# Reading a minibinder's interface with thaumatin-like protein

A phenylalanine on one strand of thaumatin-like protein offers a greasy face beside a patch of acidic side chains. This protein, from Pentapetalae, is the target, and a 65-residue helical minibinder is modelled against it. Every structure and outcome here is a computed prediction that no experiment has checked.

Target sequence: MRIRPVARFTSHGDCNGLLQCQAFGQPPNTLVEYALNQFNNIDFYDISLVDGFNVPMDLSPVSGKCRGVRCATDINAQCPNQLRSPGGCNNPCTVFKTDQYCCNSGNCAPTDFSRFFKQRCPDAYSYPQDDQTSTFTCPGGTNYRGQDPLFARAAVKYPEKVRFISISSPEALSSFL

Starting binder: MDPDAFLLFRFFKAARRAAYAENRLETLERLKKRFDRKIKDPEAKKVMKKMYEEMYELLKEEEKR

Modelled complex:
Amino acid sequence: MRIRPVARFTSHGDCNGLLQCQAFGQPPNTLVEYALNQFNNIDFYDISLVDGFNVPMDLSPVSGKCRGVRCATDINAQCPNQLRSPGGCNNPCTVFKTDQYCCNSGNCAPTDFSRFFKQRCPDAYSYPQDDQTSTFTCPGGTNYRGQDPLFARAAVKYPEKVRFISISSPEALSSFL
Amino acid sequence: MDPDAFLLFRFFKAARRAAYAENRLETLERLKKRFDRKIKDPEAKKVMKKMYEEMYELLKEEEKR
């Protein structure tokens, strides 16, 4: 009998052997992204809506003067019709797949769709080039707390709806789940 | 903010999104070339090369189905 692990939030970055975490999730997914001390003792982190929104998210450093990031507004209830999905509110890149929304060229601008997300979650990436308002840093070695009550419900009730998170250091995970 | 450290974070995020492109490996390779021109510190380039190789293998395995 074959046992298939449900796609889940990894605790060790790179999806704990990449293939086991089903790597990339099924949009729409609210993303927490971080690269911990990969270069020059700096942690980078964000909440990103570039793969859409399904559940609210809060990511907080547990010490120091670094800002937390939060996206906990009623995006699903207000989702534009063209972006609606049973799992949440899609990013337009997922729906339309054009460079205007997906920004594979690296040259893209805000759109009316990205402004819908940005107005509701000002701290989160609303589109791929939203770095100036959406990327945050802490010194390397900082611990973080992620808190989202829907995380536990999603993991228990709908395990296949695990959020994709990329982790490059094991130290941050003690505070996250 | 260290610009090469920031570029590594941006590369990592863009590489993750390449998984949803129609030509995933080609998109990933173009991203690597673009960021390699932007990143200046040789040690930062080594970190990016490792990120690239790990993502390349993941995408390659998914194509085998």
């Amino acid at each position: 009998m074959r046992i298939r692990p449900v796609a889940r939030f990894t605790s060790h970055g790179d999806c704990n052997g990449l293939l086991q975490c089903q790597a990339f999730g099924q949009p729409p997914n609210t993303l927490v992204e971080y690269a911990l001390n990969q270069f020059n003792n700096i942690d980078f982190y964000d909440i990103s809506l570039v793969d859409g929104f399904n559940v609210p998210m809060d990511l907080s450093p547990v010490s120091g003067k670094c800002r937390g990031v939060r996206c906990a507004t009623d995006i699903n209830a207000q989702c534009p019709n063209q972006l609606r999905s049973p799992g949440g509110c899609n990013n337009p890149c997922t729906v339309f797949k054009t460079d205007q929304y997906c920004c594979n060229s690296g040259n893209c601008a805000p759109t009316d769709f990205s402004r819908f997300f940005k107005q509701r979650c000002p701290d989160a990436y609303s589109y791929p080039q939203d770095d100036q308002t959406s990327t945050f840093t802490c010194p390397g070695g900082t611990n973080y707390r992620g808190q989202d009550p829907l995380f536990a419900r999603a993991a228990v009730k709908y395990p296949e709806k695990v959020r994709f998170i990329s982790i490059s250091s094991p130290e941050a995970l003690s505070s996250f789940l | 903010m260290d610009p090469d450290a920031f570029l590594l974070f941006r590369f990592f995020k863009a590489a993750r999104r390449a998984a949803y492109a129609e030509n995933r490996l080609e998109t990933l390779e173009r991203l690597k070339k673009r960021f390699d021109r932007k990143i200046k510190d040789p040690e930062a380039k080594k970190v990016m090369k490792k990120m690239y190789e790990e993502m390349y293998e993941l995408l390659k395995e998914e194509e085998k189905r």

Each variant makes one or more swaps in the binder and is compared with the current lead, initially the starting design.

## The first helix and the target's strands

What happens when F6I, in the binder's first helix, is paired with A44M, in its third?

Prediction: The pair is predicted to impair binding severely. In the lead, F6 lies against target F44, D131 and T135, and A44 against target F39. The variant cannot be placed reliably on the target, so neither a lost ring nor added bulk can be singled out as the cause.

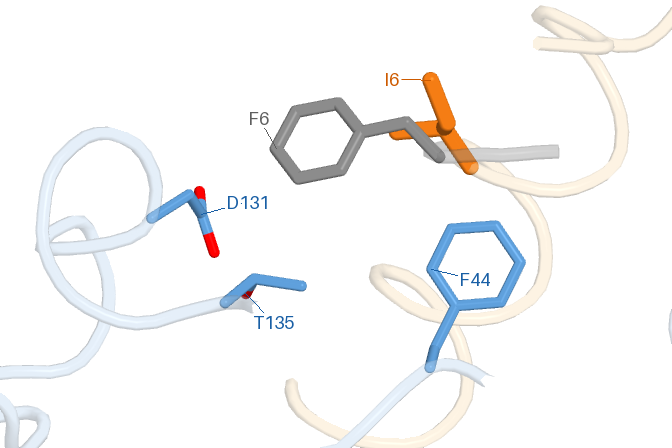
F6I beside target F44, D131 and T135, with the old side chain gray, the new one orange and the target's residues blue. The close-ups each come from a single predicted structure, whose polar contacts are dashed; the description keeps to bonds found in a majority of the models.

How does R16D, a charge reversal in the first helix, fare?

Prediction: Binding is expected to be greatly impaired. Arginine forms salt bridges with target E33 and D51, whereas aspartate finds no lasting partner and the binder shifts. A short, negative side chain probably can neither reach nor complement this acidic patch.

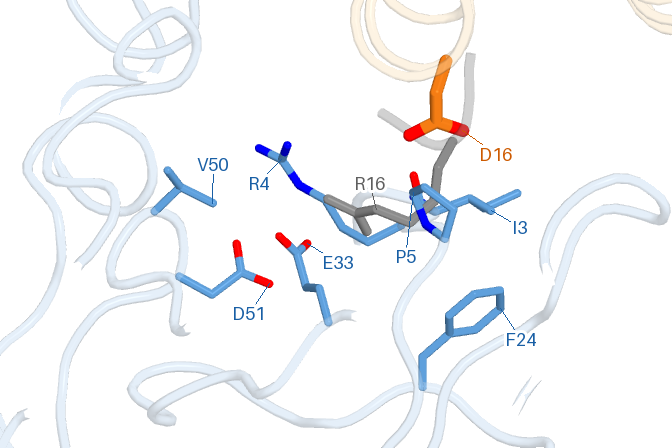
R16D with target residues including E33, V50 and D51.

What does F9Y, which adds a hydroxyl to a first-helix ring, do?

Prediction: It is predicted to improve binding, and this variant becomes the current lead. Phenylalanine rests against target E33, Y34, A35, F44 and T135. Tyrosine keeps most of that packing, adds target Y45, and hydrogen-bonds to target D46 and the backbone of E33. The likely benefit is a ring that fills the same space while also satisfying polar groups.

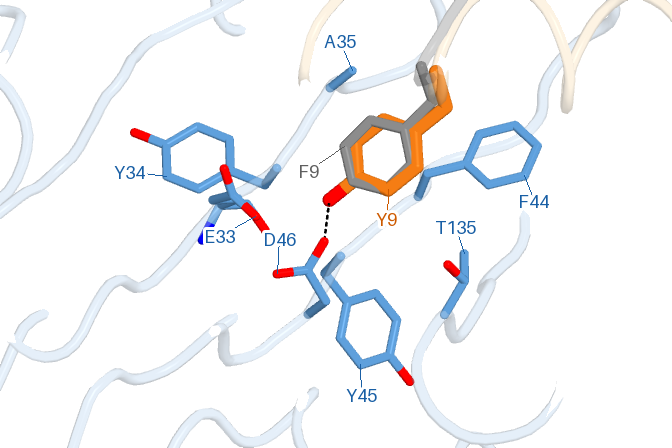
F9Y among target E33, Y34, A35, F44, Y45, D46 and T135.

What follows from Y9T together with R65K, at the binder's far end?

Prediction: A large impairment of binding is predicted. No dependable bound arrangement emerges. Since R65 has no regular target partner, suspicion falls on Y9T: threonine has a hydroxyl but lacks tyrosine's reach and flat surface. The pairing leaves this unproven.

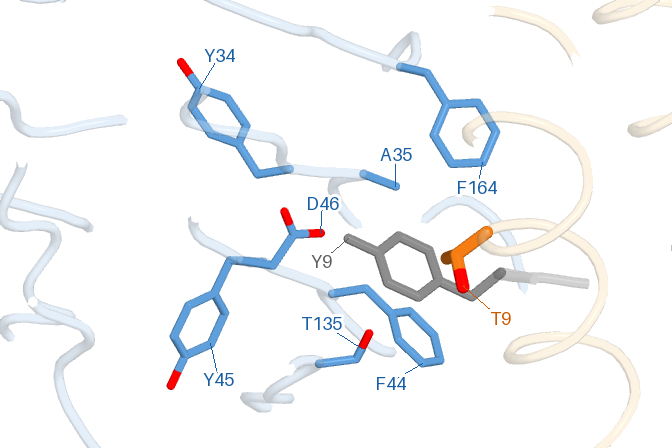
Y9T with target residues including Y34, F44 and D46.

How does M1V, at the binder's first residue, compare?

Prediction: Predicted binding is essentially unchanged, and the lead stays. Methionine touches target F44, while valine touches both F44 and I42. Either greasy side chain seems adequate at this edge.

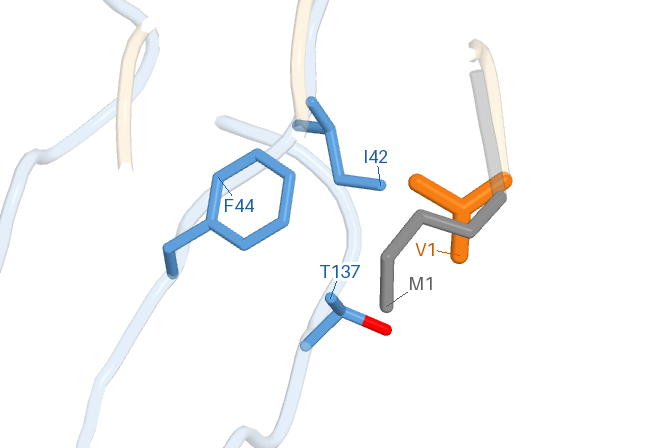
M1V near target I42, F44 and T137.

What is the effect of Y9L, an aliphatic side chain in place of an aromatic one?

Prediction: The swap is predicted to impair binding sharply. Leucine still meets target F44 and T135, but loses tyrosine's hydrogen bonds and its packing against target Y34, A35 and Y45. Binder K13 also gives up its hydrogen bond to target Y125. Hydrophobicity alone appears insufficient here.

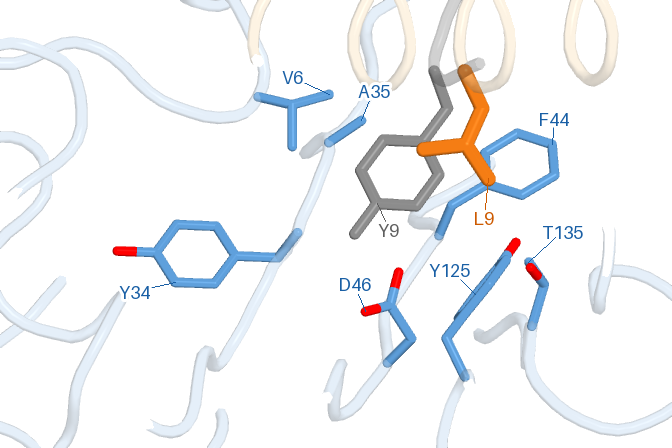
Y9L with target residues including F44, D46 and T135.

And K13M, one helical turn further along?

Prediction: Modelled binding is heavily impaired. Lysine forms a salt bridge with target D46, hydrogen-bonds to target Y125, and lies against Y125 and E33. Methionine retains only the contact with E33. As the side chains are similar in length, the missing charged tip is the likely cause.

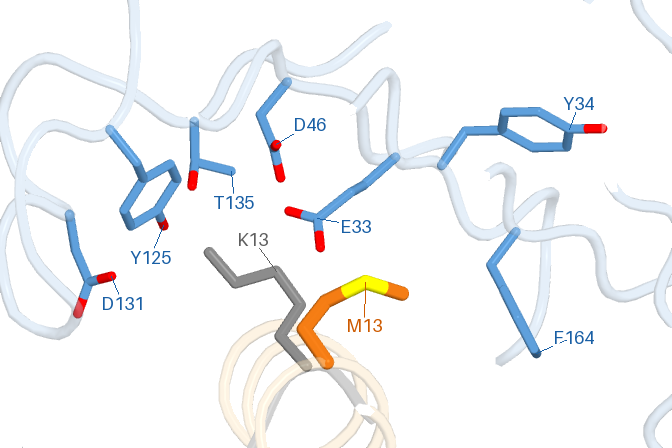
K13M with target residues including E33, D46 and Y125.

## Around the rim of the site

What comes of L58V in the third helix?

Prediction: This variant is predicted to impair binding. Leucine sits against target F24, while valine touches the target's F9 instead. The shorter side chain may cover the surface less well, and valine is generally less comfortable in a helix.

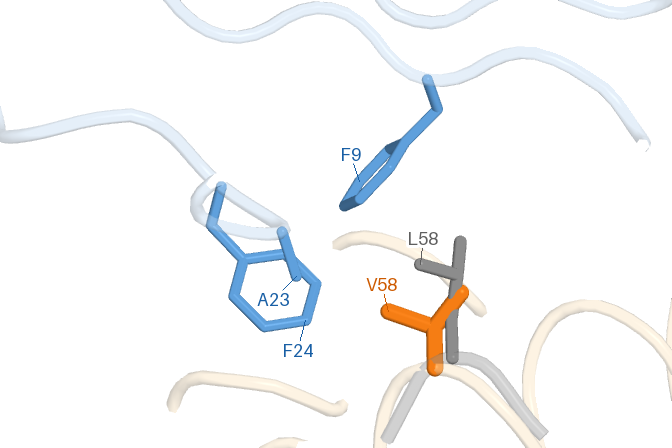
L58V near target F9, A23 and F24.

How do M1H, at the tip, and F12V, in the first helix, fare together?

Prediction: Together they are expected to impair binding. M1 rests on target F44, and F12 on target V162 and F164, but neither replacement keeps a consistent contact. Binder Y20 also loses its hydrogen bond to the backbone of target G25. Lost hydrophobic packing is a plausible reason, though the blame cannot be divided.

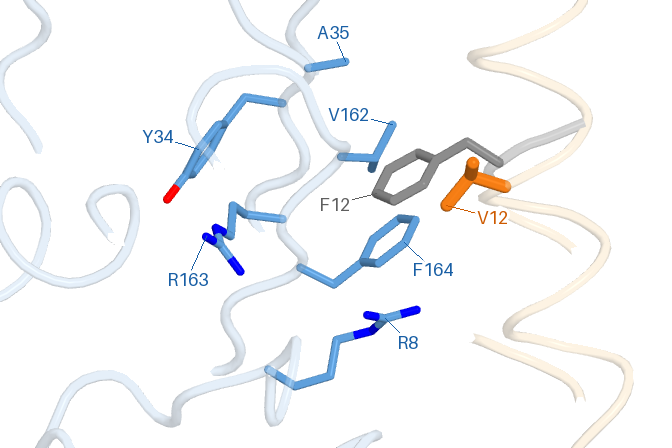
F12V with target residues including V162 and F164.

What does reversing the charge with D2R, just before the first helix, do?

Prediction: No appreciable change in binding is predicted, so the swap is not kept. Aspartate hydrogen-bonds to target N40, which arginine only grazes. The binder shifts, bringing its A5 against target F39 and loosening other contacts. That hydrogen bond appears dispensable.

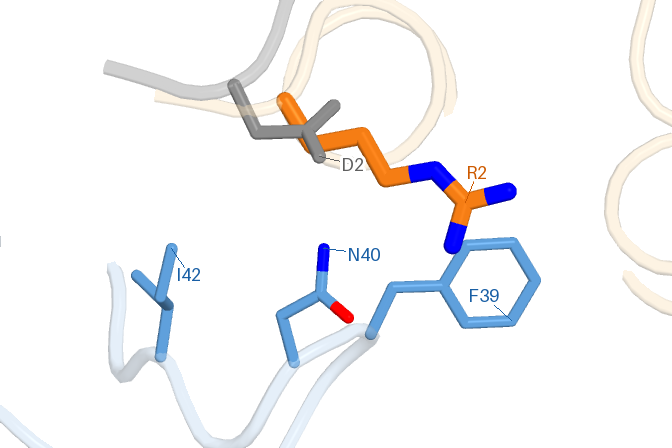
D2R near target F39, N40 and I42.

What about L8F, which adds a ring to the first helix?

Prediction: The model predicts impaired binding. Leucine touches target F39, and phenylalanine reaches both F39 and Q38. Elsewhere, binder K13 loses its packing on target E33 and its hydrogen bond to target Y125. The extra bulk may disturb the seating of the helix by more than the new contact is worth.

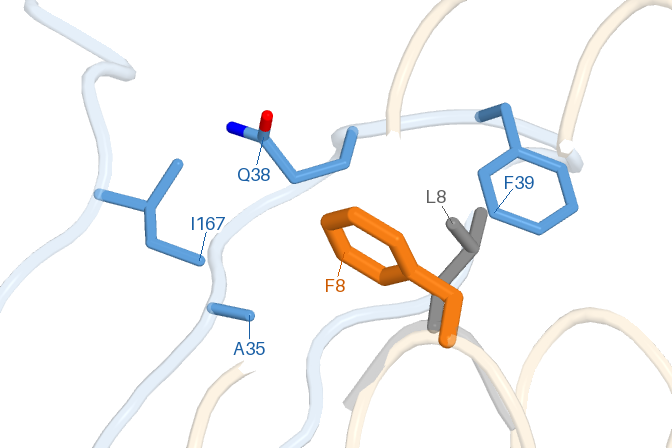
L8F beside target A35, Q38, F39 and I167.

How does F12Y, a hydroxyl added to another first-helix ring, turn out?

Prediction: It is predicted to impair binding. The ring leaves target V162 and F164 and merely brushes target I3, while binder M55 and L58 come away from target F24. Unlike at position 9, the hydroxyl gains no hydrogen bond to the target, which may explain the different result.

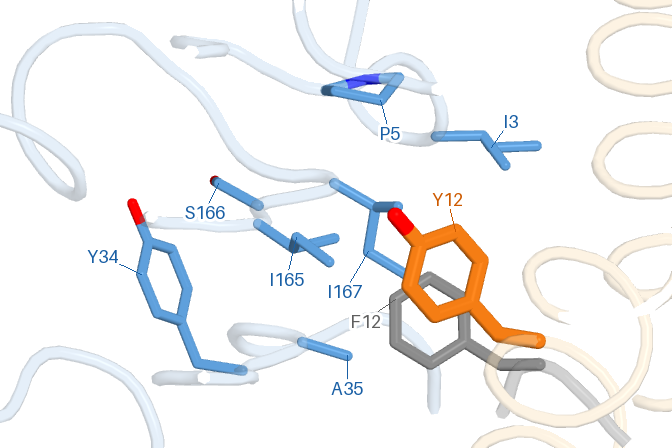
F12Y with target residues including I3, Y34 and I167.

## The acidic patch and neighbouring loops

What results from K13E combined with E43Q in the third helix?

Prediction: Binding is predicted to be strongly impaired. E13 loses lysine's links to target D46 and Y125 and puts a negative charge near target E33. The binder shifts, and its R10 takes over those partners. Position 43 only skims target F39 in either form, so K13E is the likelier cause, consistent with K13M.

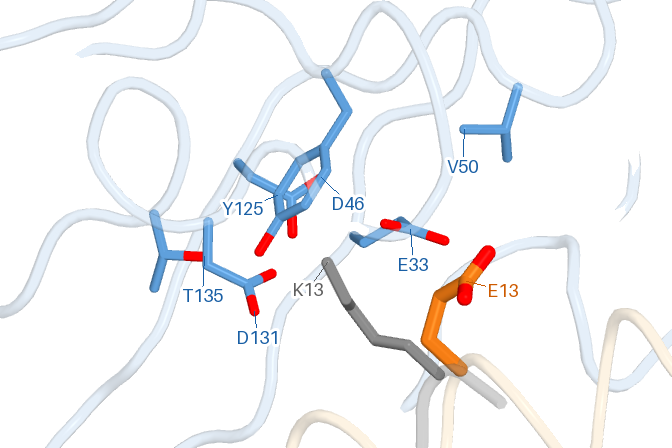
K13E with target residues including E33, D46 and Y125.

How does Y9F fare alongside A21L, in the loop after the first helix?

Prediction: This combination is predicted to impair binding substantially. F9 still packs widely, including against target Y34, F44 and T135, but cannot hydrogen-bond to target D46 or the E33 backbone. L21 settles against target N104, which alanine hardly reaches. The outcome agrees with the earlier F9Y comparison, although A21L may contribute.

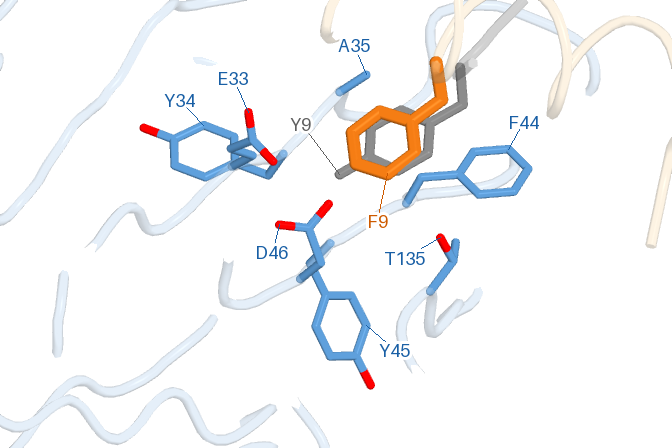
Y9F among target E33, Y34, A35, F44, Y45, D46 and T135.

What do V47I and M51H, both in the third helix, do together?

Prediction: They are predicted to improve binding, and both enter the current lead. I47 packs against target F39, with which valine makes only glancing contact. Where methionine touches target Q38, histidine lies against target S168 and P170 and hydrogen-bonds to the S168 backbone.

The binder also resettles: its Y9 reaches target I167 and its F12 meets target A35 and Q38, while its K13 loses the hydrogen bond to target Y125. Fuller packing and a new polar anchor may both help, but neither swap is tested alone.

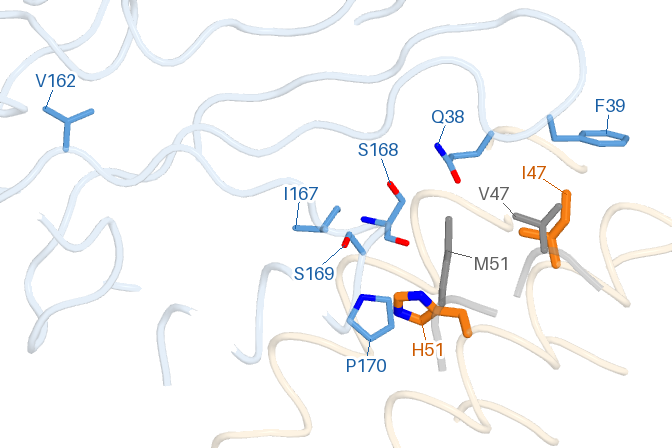
M51H and V47I with target residues including F39, S168 and P170.

What is the outcome of K13L with the loop swap A21N?

Prediction: Impaired binding is expected. In the current lead, K13 forms salt bridges with target E33 and D46. Leucine lies against target E33 and Y125 but has no charge to offer. N21 gains a hydrogen bond to target N104, while binder H51 loses its own to the target S168 backbone. The lost positive charge is a likely factor, as in the other position 13 variants.

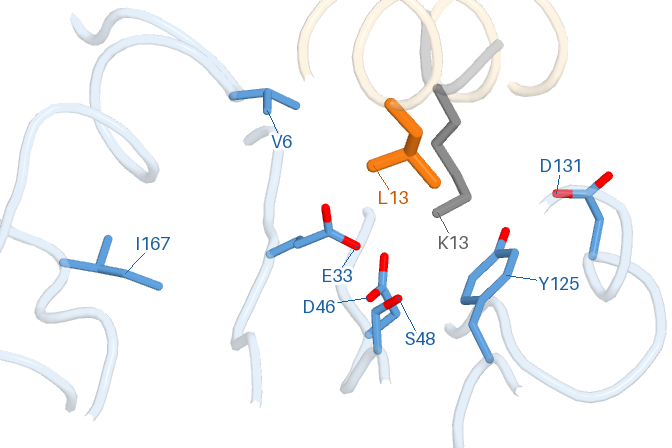
K13L with target residues including E33, D46 and Y125.

What happens with Y9K plus R34E in the second helix?

Prediction: The pair is predicted to impair binding drastically. K9 forms a salt bridge with target D131 and hydrogen bonds with target Y125 and T135, but abandons tyrosine's bonds to target D46 and the E33 backbone. E34 loses arginine's hydrogen bond to the backbone of target S105, and the binder shifts. The new polar contacts apparently fail to compensate, though either swap could be responsible.

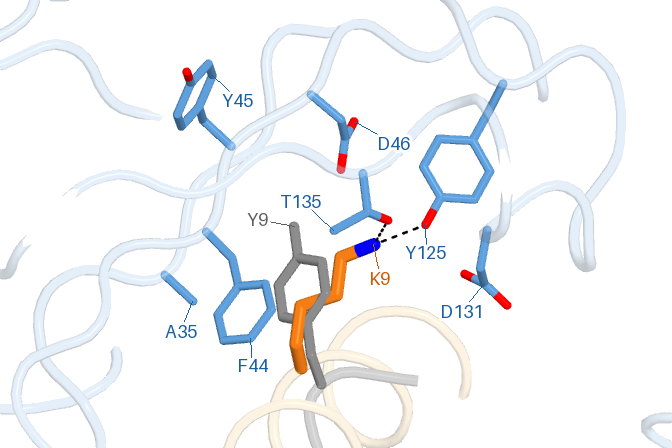
Y9K with target residues including D46, Y125, D131 and T135.

## The interface as a whole

The best design carries F9Y, V47I and M51H. Its interface is modelled with confidence, and its predicted binding is greatly improved over the start.

Final binder: MDPDAFLLYRFFKAARRAAYAENRLETLERLKKRFDRKIKDPEAKKIMKKHYEEMYELLKEEEKR

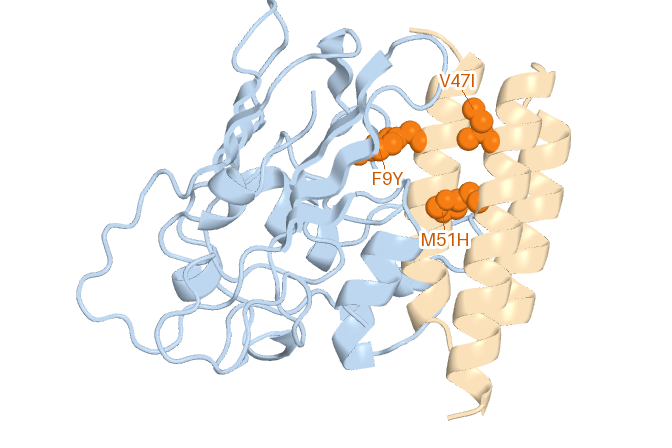
The whole final complex, with the target pale blue, the binder pale orange and the side chains that differ from the start as orange spheres.

The predictions favor a first helix that combines aromatic packing with positive charge. Binder position 9 does best as tyrosine, with its ring against target Y34, A35 and F44 and hydrogen bonds to target D46 and the E33 backbone. Binder K13 and R16 supply long, positive side chains for target E33, D46 and D51. Phenylalanine is favored at binder position 12 and, less certainly, at 6.

On the third helix, the predictions favor I47 and H51 as a pair, facing target F39 and the loop around target S168. Leucine is preferred to valine at binder position 58, though that comparison predates the pair. Binder positions 1 and 2 tolerate some variation.

The changes to avoid, by these predictions, are replacing binder Y9, removing the positive charge at 13, reversing it at 16, enlarging L8 to phenylalanine, and adding a hydroxyl to F12.